Fitting an antibody to a charged face of an A/B barrel protein

A protein surface crowded with charges is awkward to bind. Its lysines and carboxylates are comfortable in water, and a binder that covers them must offer something in return while also fitting the nonpolar patches in between. That was the problem posed by a stress-response A/B barrel domain-containing protein from the fungal family Mycosphaerellaceae, approached here with an antibody Fv. All the structures and binding effects described came from computation, and none was measured.

Target sequence: MTTVRVTAFKVTNDADIDTMLDAYKLLAKENQKHGQRYILDVKAFREIGAQYNQGYNCVAVTQFQSAEDMKFYDEECPAHKKLKETGKGKVGPPLILFGES

Starting design: VH: QVQLVQSGAEVKKPGSSVKVSCKASGGTYDDFRVSWVRQAPGQGLEWMGGIKSDWGTTNYAQKFQGRVTITADESTSTAYMELSSLRSEDTAVYYCARRLVKYDDSSGYYKNLGFIWGQGTTVTVSS VL: QSALTQPASVSASPGQSITISCTGTSSDVISFGFISWYQQHPGKAPKLLIFDDKKRASGVSHRFSGSKSGNTASLTISGLQAEDEADYYCSSYFFGGRMVFGTGTKVTVL

Antibody residues carry the prefix H: or L: for the heavy or light chain, and target residues have no prefix. Numbering is sequential along each chain and follows no antibody convention.

In the starting model, H:Arg33, H:Lys52 and H:Arg99 met the target's acidic Asp74 and Glu75, while H:Asp54 paired with Lys84. H:Trp55 lay against a largely nonpolar patch around Phe9, Val91 and Pro94. Heavy-chain tyrosines covered Pro78, and light-chain phenylalanines gathered around Met70 and Lys71.

The first mutant, with lysine in place of H:Arg33 and tyrosine in place of L:Phe95, ranked lower than the start. The arginine, in CDR-H1, had formed a salt bridge with Glu75, and the phenylalanine, in CDR-L3, had rested on Met70, Lys71, Asp74 and Phe98. The mutant could not be placed reliably on the target, so its contacts were unknown, and neither substitution could be blamed alone.

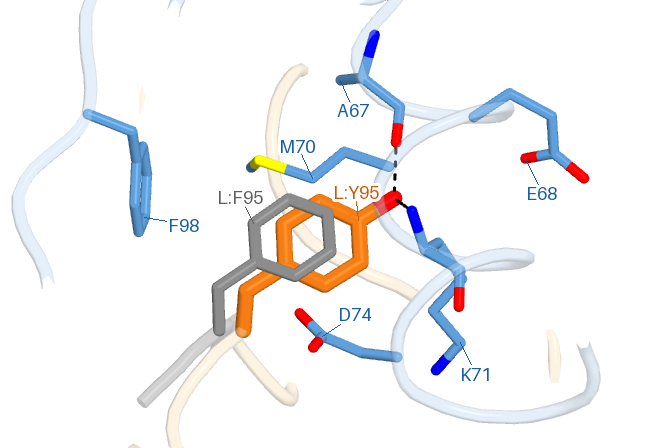
Tyrosine (orange) in place of L:Phe95 (gray), with target residues including Met70, Lys71, Asp74 and Phe98 in blue. The close-ups each come from a single predicted structure, whose polar contacts are dashed; some don't hold up in repeat predictions, and the text doesn't count them.

Asparagine in place of L:Phe32 left computed binding about where it was. This CDR-L1 ring had covered Ala67, Met70 and Glu100, whereas the small amide only grazed Glu100. Contacts shifted elsewhere too, including a new salt bridge from H:Arg33 to Asp74, which may have offset the lost packing. The start remained the best design so far.

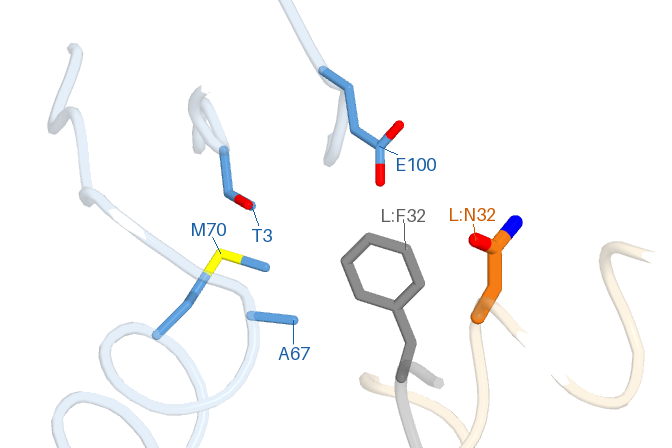
Asparagine in place of L:Phe32, with the target's Thr3, Ala67, Met70 and Glu100.

A mutant with asparagine in place of H:Arg33 also ranked about level and was not kept. Arginine had hydrogen-bonded to the Asp74 backbone and paired with Glu75, while asparagine made no lasting contact. The arginine had also sat near the positive Lys84, so relief from that repulsion may have balanced the loss.

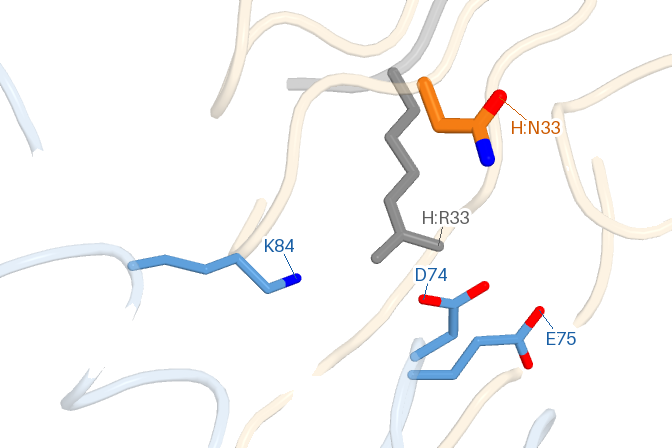
Asparagine in place of H:Arg33, with the target's Asp74, Glu75 and Lys84.

With methionine in place of H:Tyr110, computed binding went down. The CDR-H3 tyrosine had lain across Glu76, Pro78 and Lys81, its backbone hydrogen-bonded to that of Glu76. Methionine merely brushed Glu76 and Lys81, and the salt bridge from H:Glu74 to Lys88 also disappeared. A broad, rigid ring probably supported this stretch of loop better than a flexible chain could.

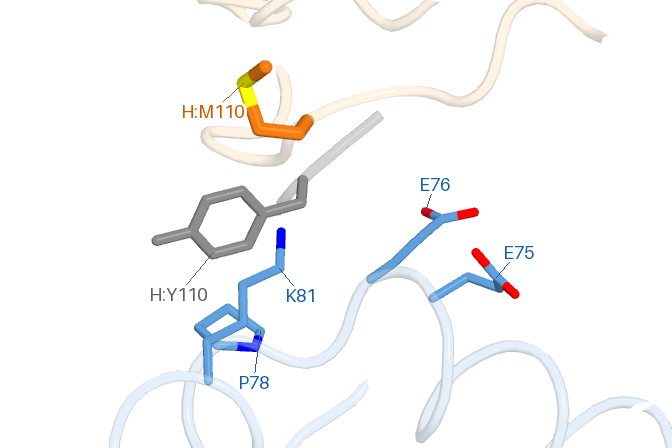
Methionine in place of H:Tyr110, with the target's Glu76, Pro78 and Lys81.

Lysine in place of H:Thr57 came out far behind in the prediction. The threonine, in CDR-H2, had sat against Pro93. A long, charged side chain may be hard to accommodate beside that nonpolar ring, although the mutant's modelled position was too uncertain to confirm this.

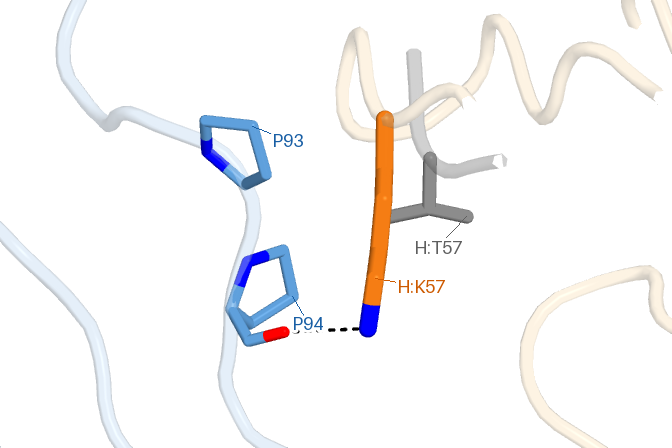
Lysine in place of H:Thr57, with the target's Pro93 and Pro94.

Tyrosine in place of L:Phe32, together with leucine in place of L:Phe34, roughly tied with the start. Tyrosine added a hydrogen bond to Glu100 but gave up Met70, and leucine preserved the packing against Lys71 and Glu75. Nearby, L:Phe95 lost touch with Lys71 and Asp74. Gains and losses may have cancelled, and the pair was not adopted.

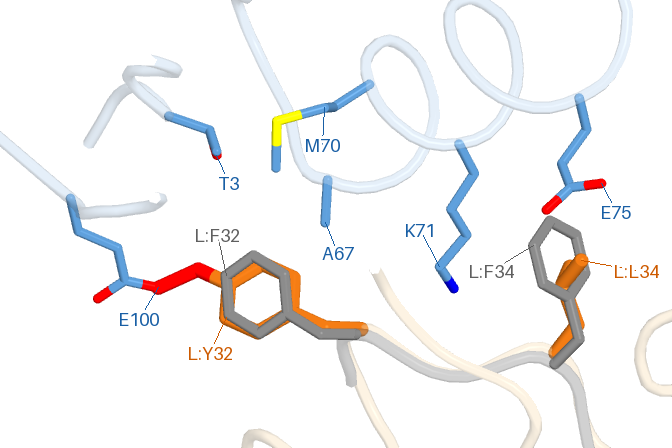
Tyrosine in place of L:Phe32 and leucine in place of L:Phe34, with the target's Ala67, Met70, Lys71, Glu75 and Glu100.

Arginine in place of L:Gly96 was inferior by the score. Neither residue made a stable contact with the target from this CDR-L3 position, but the neighbouring L:Phe95 lost its contact with Asp74. Glycine allows backbone shapes that other residues resist, so the cost may have come through the loop's conformation.

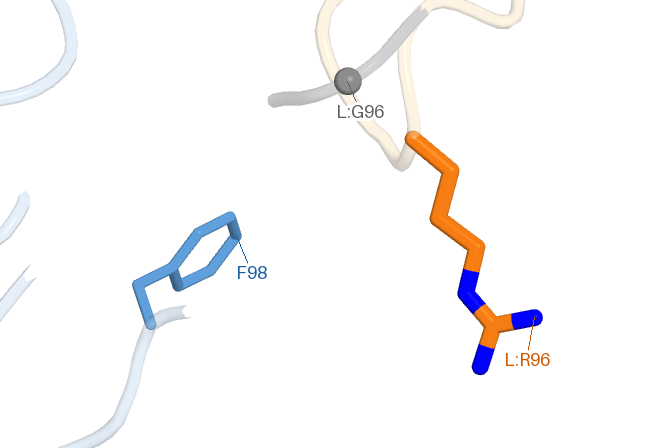
Arginine in place of L:Gly96, with the target's Phe98.

The next mutant combined isoleucine in place of H:Val101, tryptophan in place of H:Phe115, tyrosine in place of L:Phe32 and proline in place of L:Ala57, and it ranked higher than the start. In CDR-H3, the larger isoleucine settled against Glu75, which valine had hardly reached. The tyrosine again hydrogen-bonded to Glu100, while the tryptophan in CDR-H3 and the proline in CDR-L2, like their predecessors, had no regular partner on the target.

Elsewhere, H:Arg33 gained a salt bridge to Asp74, and hydrogen bonds formed from H:Tyr109 to the Gly35 backbone and from H:Asn112 to Glu75. No single substitution could take the credit, and all four were carried forward in the best design so far.

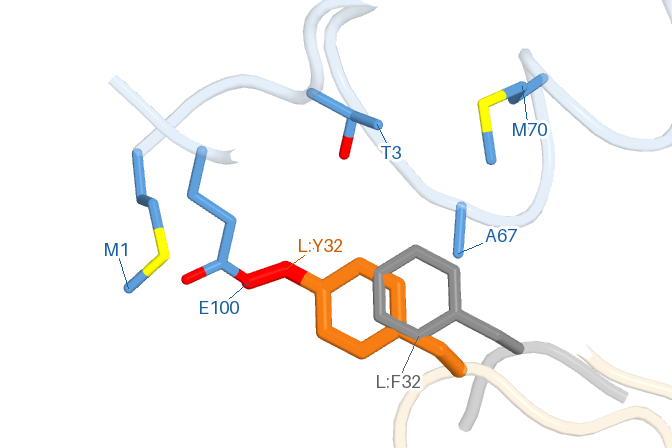
Tyrosine in place of L:Phe32, with the target's Thr3, Ala67, Met70 and Glu100.

On that background, leucine in place of L:Phe95 made little difference to the ranking. The phenylalanine had by now been touching only Phe98, and leucine reached Met70, Lys71 and Asp74 as well. An aromatic ring seemed unnecessary here, but the wider contact brought no clear advantage, and phenylalanine stayed.

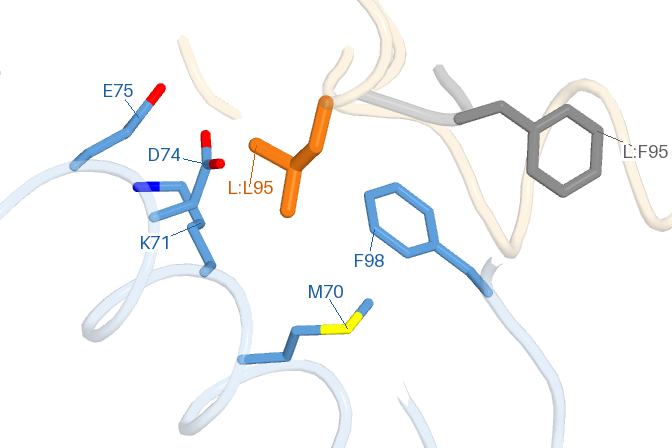
Leucine in place of L:Phe95, with the old binder laid onto the new pose beside the target's Met70, Lys71, Asp74 and Phe98.

Aspartate in place of H:Leu113 came out ahead in the prediction and joined the best design so far. Neither side chain held on to the target from this CDR-H3 position. In the light chain, L:Tyr32 gained packing against Thr3 and Met70, although L:Asp28 came near the similarly charged Glu100. The benefit was presumably indirect, and the contacts did not clearly explain it.

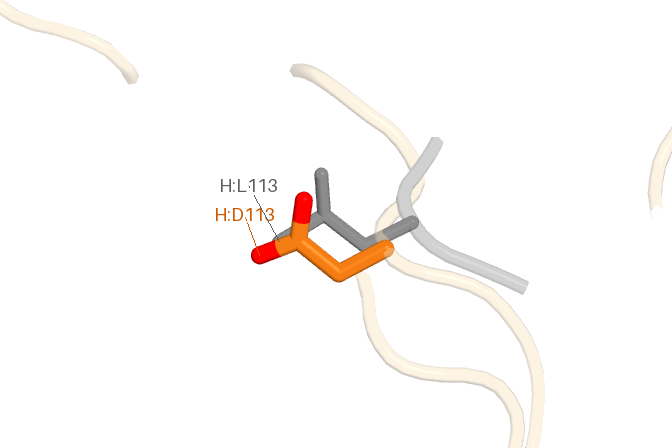
Aspartate in place of H:Leu113, with no target residue near enough to be drawn.

With arginine in place of L:Tyr32 and serine in place of L:Tyr93, computed binding went down sharply. L:Tyr32 had hydrogen-bonded to Thr3 and Glu100 while covering Ala67 and Met70, and arginine offered only a salt bridge to Glu100. In CDR-L3, serine lost the faint contact that L:Tyr93 had made with Glu75, and H:Ile101 also came away from that glutamate. Either substitution could have contributed.

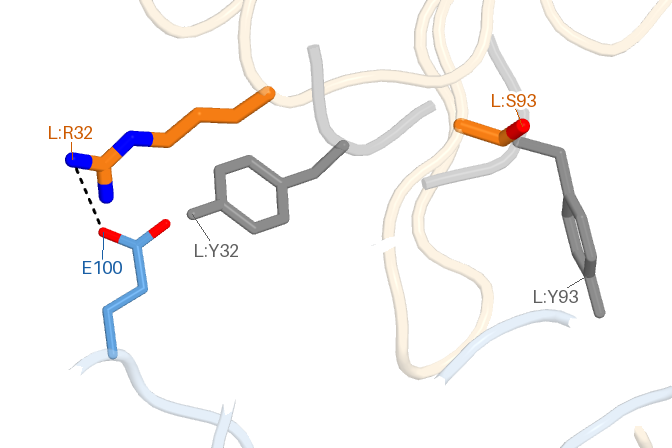
Arginine in place of L:Tyr32 and serine in place of L:Tyr93, with the old binder laid onto the new pose beside the target's Glu100.

Arginine in place of L:Tyr32, paired this time with leucine in place of L:Phe95, ranked far lower than the best design so far. Arginine again engaged only Glu100, leucine lay against Met70, Lys71 and Phe98, and the backbone hydrogen bond from L:Gly33 to Lys71 was lost. Since leucine alone had been neutral in a similar design, arginine was the likely cause. Asparagine had earlier been tolerated at the same position, which suggested trouble with arginine's length or charge beyond the simple loss of a ring.

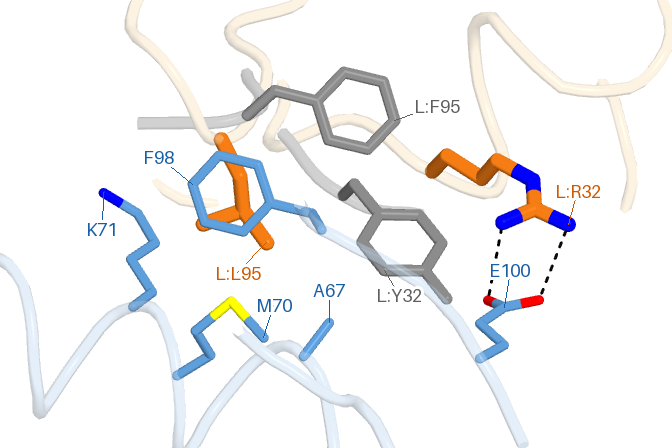
Arginine in place of L:Tyr32 and leucine in place of L:Phe95, with the old binder laid onto the new pose beside the target's Met70, Lys71, Phe98 and Glu100.

Glutamine in place of L:Phe95 was inferior by the score. It still touched Phe98, but H:Asp31 lost a salt bridge to Lys81 and L:Tyr32 lost its packing against Thr3. Given that leucine had been tolerated, a polar amide was probably a poorer neighbour for Phe98 than a hydrocarbon side chain.

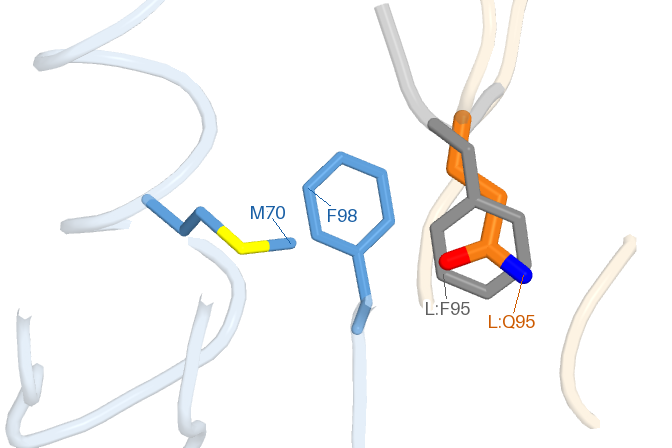
Glutamine in place of L:Phe95, with the target's Met70 and Phe98.

Serine in place of H:Asn112, combined with leucine in place of L:Phe95, was superior by the score, and both were kept. Leucine maintained the contact with Phe98, while serine, in CDR-H3, gave up the hydrogen bond to Glu75. H:Tyr109 also lost its bond to Gly35. However, L:Asp28 no longer sat close to Glu100, nor L:Asp52 to Glu75. Reduced repulsion between acids may have outweighed the lost hydrogen bonds, though neither substitution was tested alone on this background.

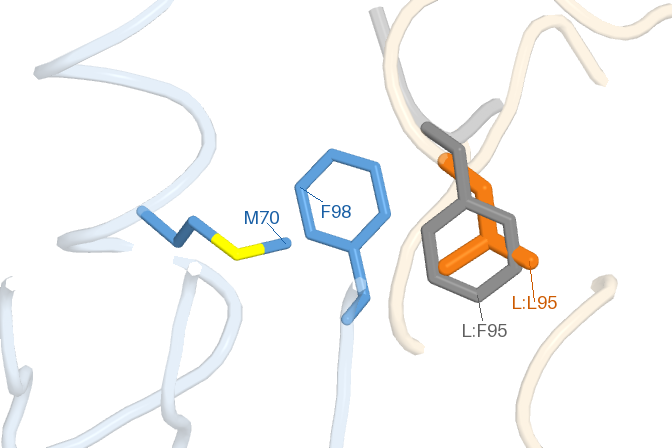
Leucine in place of L:Phe95, with the target's Met70 and Phe98.

A mutant with proline in place of H:Ile101, arginine in place of L:Gly33, isoleucine in place of L:Phe34 and arginine in place of L:Tyr93 came out far behind in the prediction. All the original residues had touched Lys71 or Glu75, if only lightly for L:Tyr93. No dependable model of the new complex emerged. Proline might have distorted CDR-H3, or the arginines might have crowded and repelled Lys71, but these effects could not be separated.

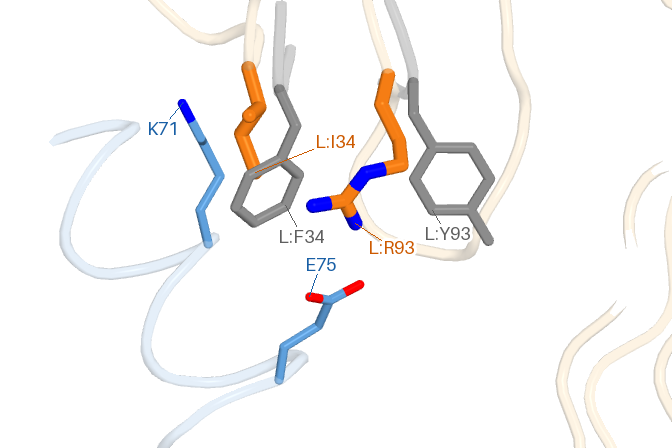
Isoleucine in place of L:Phe34 and arginine in place of L:Tyr93, with the mutant laid onto the earlier design's pose beside the target's Lys71 and Glu75.

Glutamine in place of H:Trp55, along with arginine in place of H:Lys111, ranked lower. The CDR-H2 tryptophan had spanned Phe9, Lys84, Gly87, Val91 and Pro94, of which glutamine retained only Lys84 and Pro94. In CDR-H3, arginine failed to keep the lysine's salt bridge to Glu76 despite having the same charge. Both the lost nonpolar cover and the lost ion pair may have mattered.

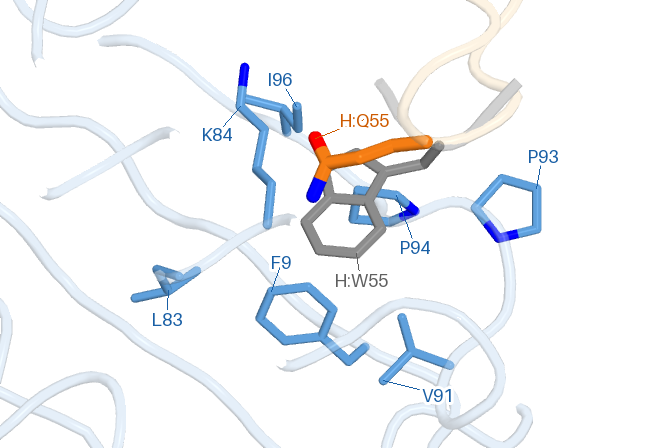
Glutamine in place of H:Trp55, with target residues including Phe9, Lys84, Val91 and Pro94.

The best design overall therefore carried H:Ile101, H:Ser112, H:Asp113, H:Trp115, L:Tyr32, L:Pro57 and L:Leu95. It ranked far higher than the start, and its interface was predicted with confidence.

Final design: VH: QVQLVQSGAEVKKPGSSVKVSCKASGGTYDDFRVSWVRQAPGQGLEWMGGIKSDWGTTNYAQKFQGRVTITADESTSTAYMELSSLRSEDTAVYYCARRLIKYDDSSGYYKSDGWIWGQGTTVTVSS VL: QSALTQPASVSASPGQSITISCTGTSSDVISYGFISWYQQHPGKAPKLLIFDDKKRPSGVSHRFSGSKSGNTASLTISGLQAEDEADYYCSSYFLGGRMVFGTGTKVTVL

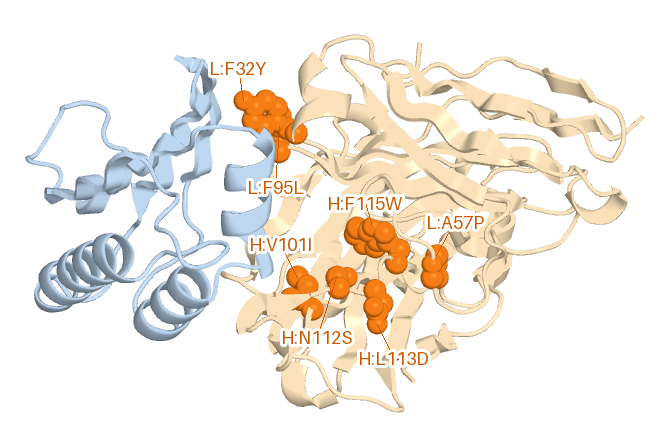
The whole final complex, with the target in pale blue, the binder in pale orange and the side chains that differ from the start as orange spheres.

Against this target, the predictions favored a binder that matched charges along the helices and covered the nonpolar surface around them. H:Arg33, H:Lys52, H:Arg99 and H:Lys111 faced the acidic run from Asp74 to Glu76, although H:Arg33 was replaceable by asparagine in the starting design. H:Asp31 and H:Asp54 answered Lys81 and Lys84. The favored packing came from large rings at H:Trp55 and H:Tyr110, nonpolar side chains against Glu75 at H:Ile101 and L:Phe34, and leucine or phenylalanine at L:95 beside Phe98. Tyrosine at L:32 supplied both packing and hydrogen bonds, though its benefit was never isolated. Aspartate at H:113 helped without any lasting target contact.

The predictions argued against lysine at H:57, methionine at H:110, glutamine at L:95, arginine at L:96 and, most likely, arginine at L:32. Despite the target's many acidic side chains, every mutant that introduced a positive charge at a previously neutral position came out behind in computed binding.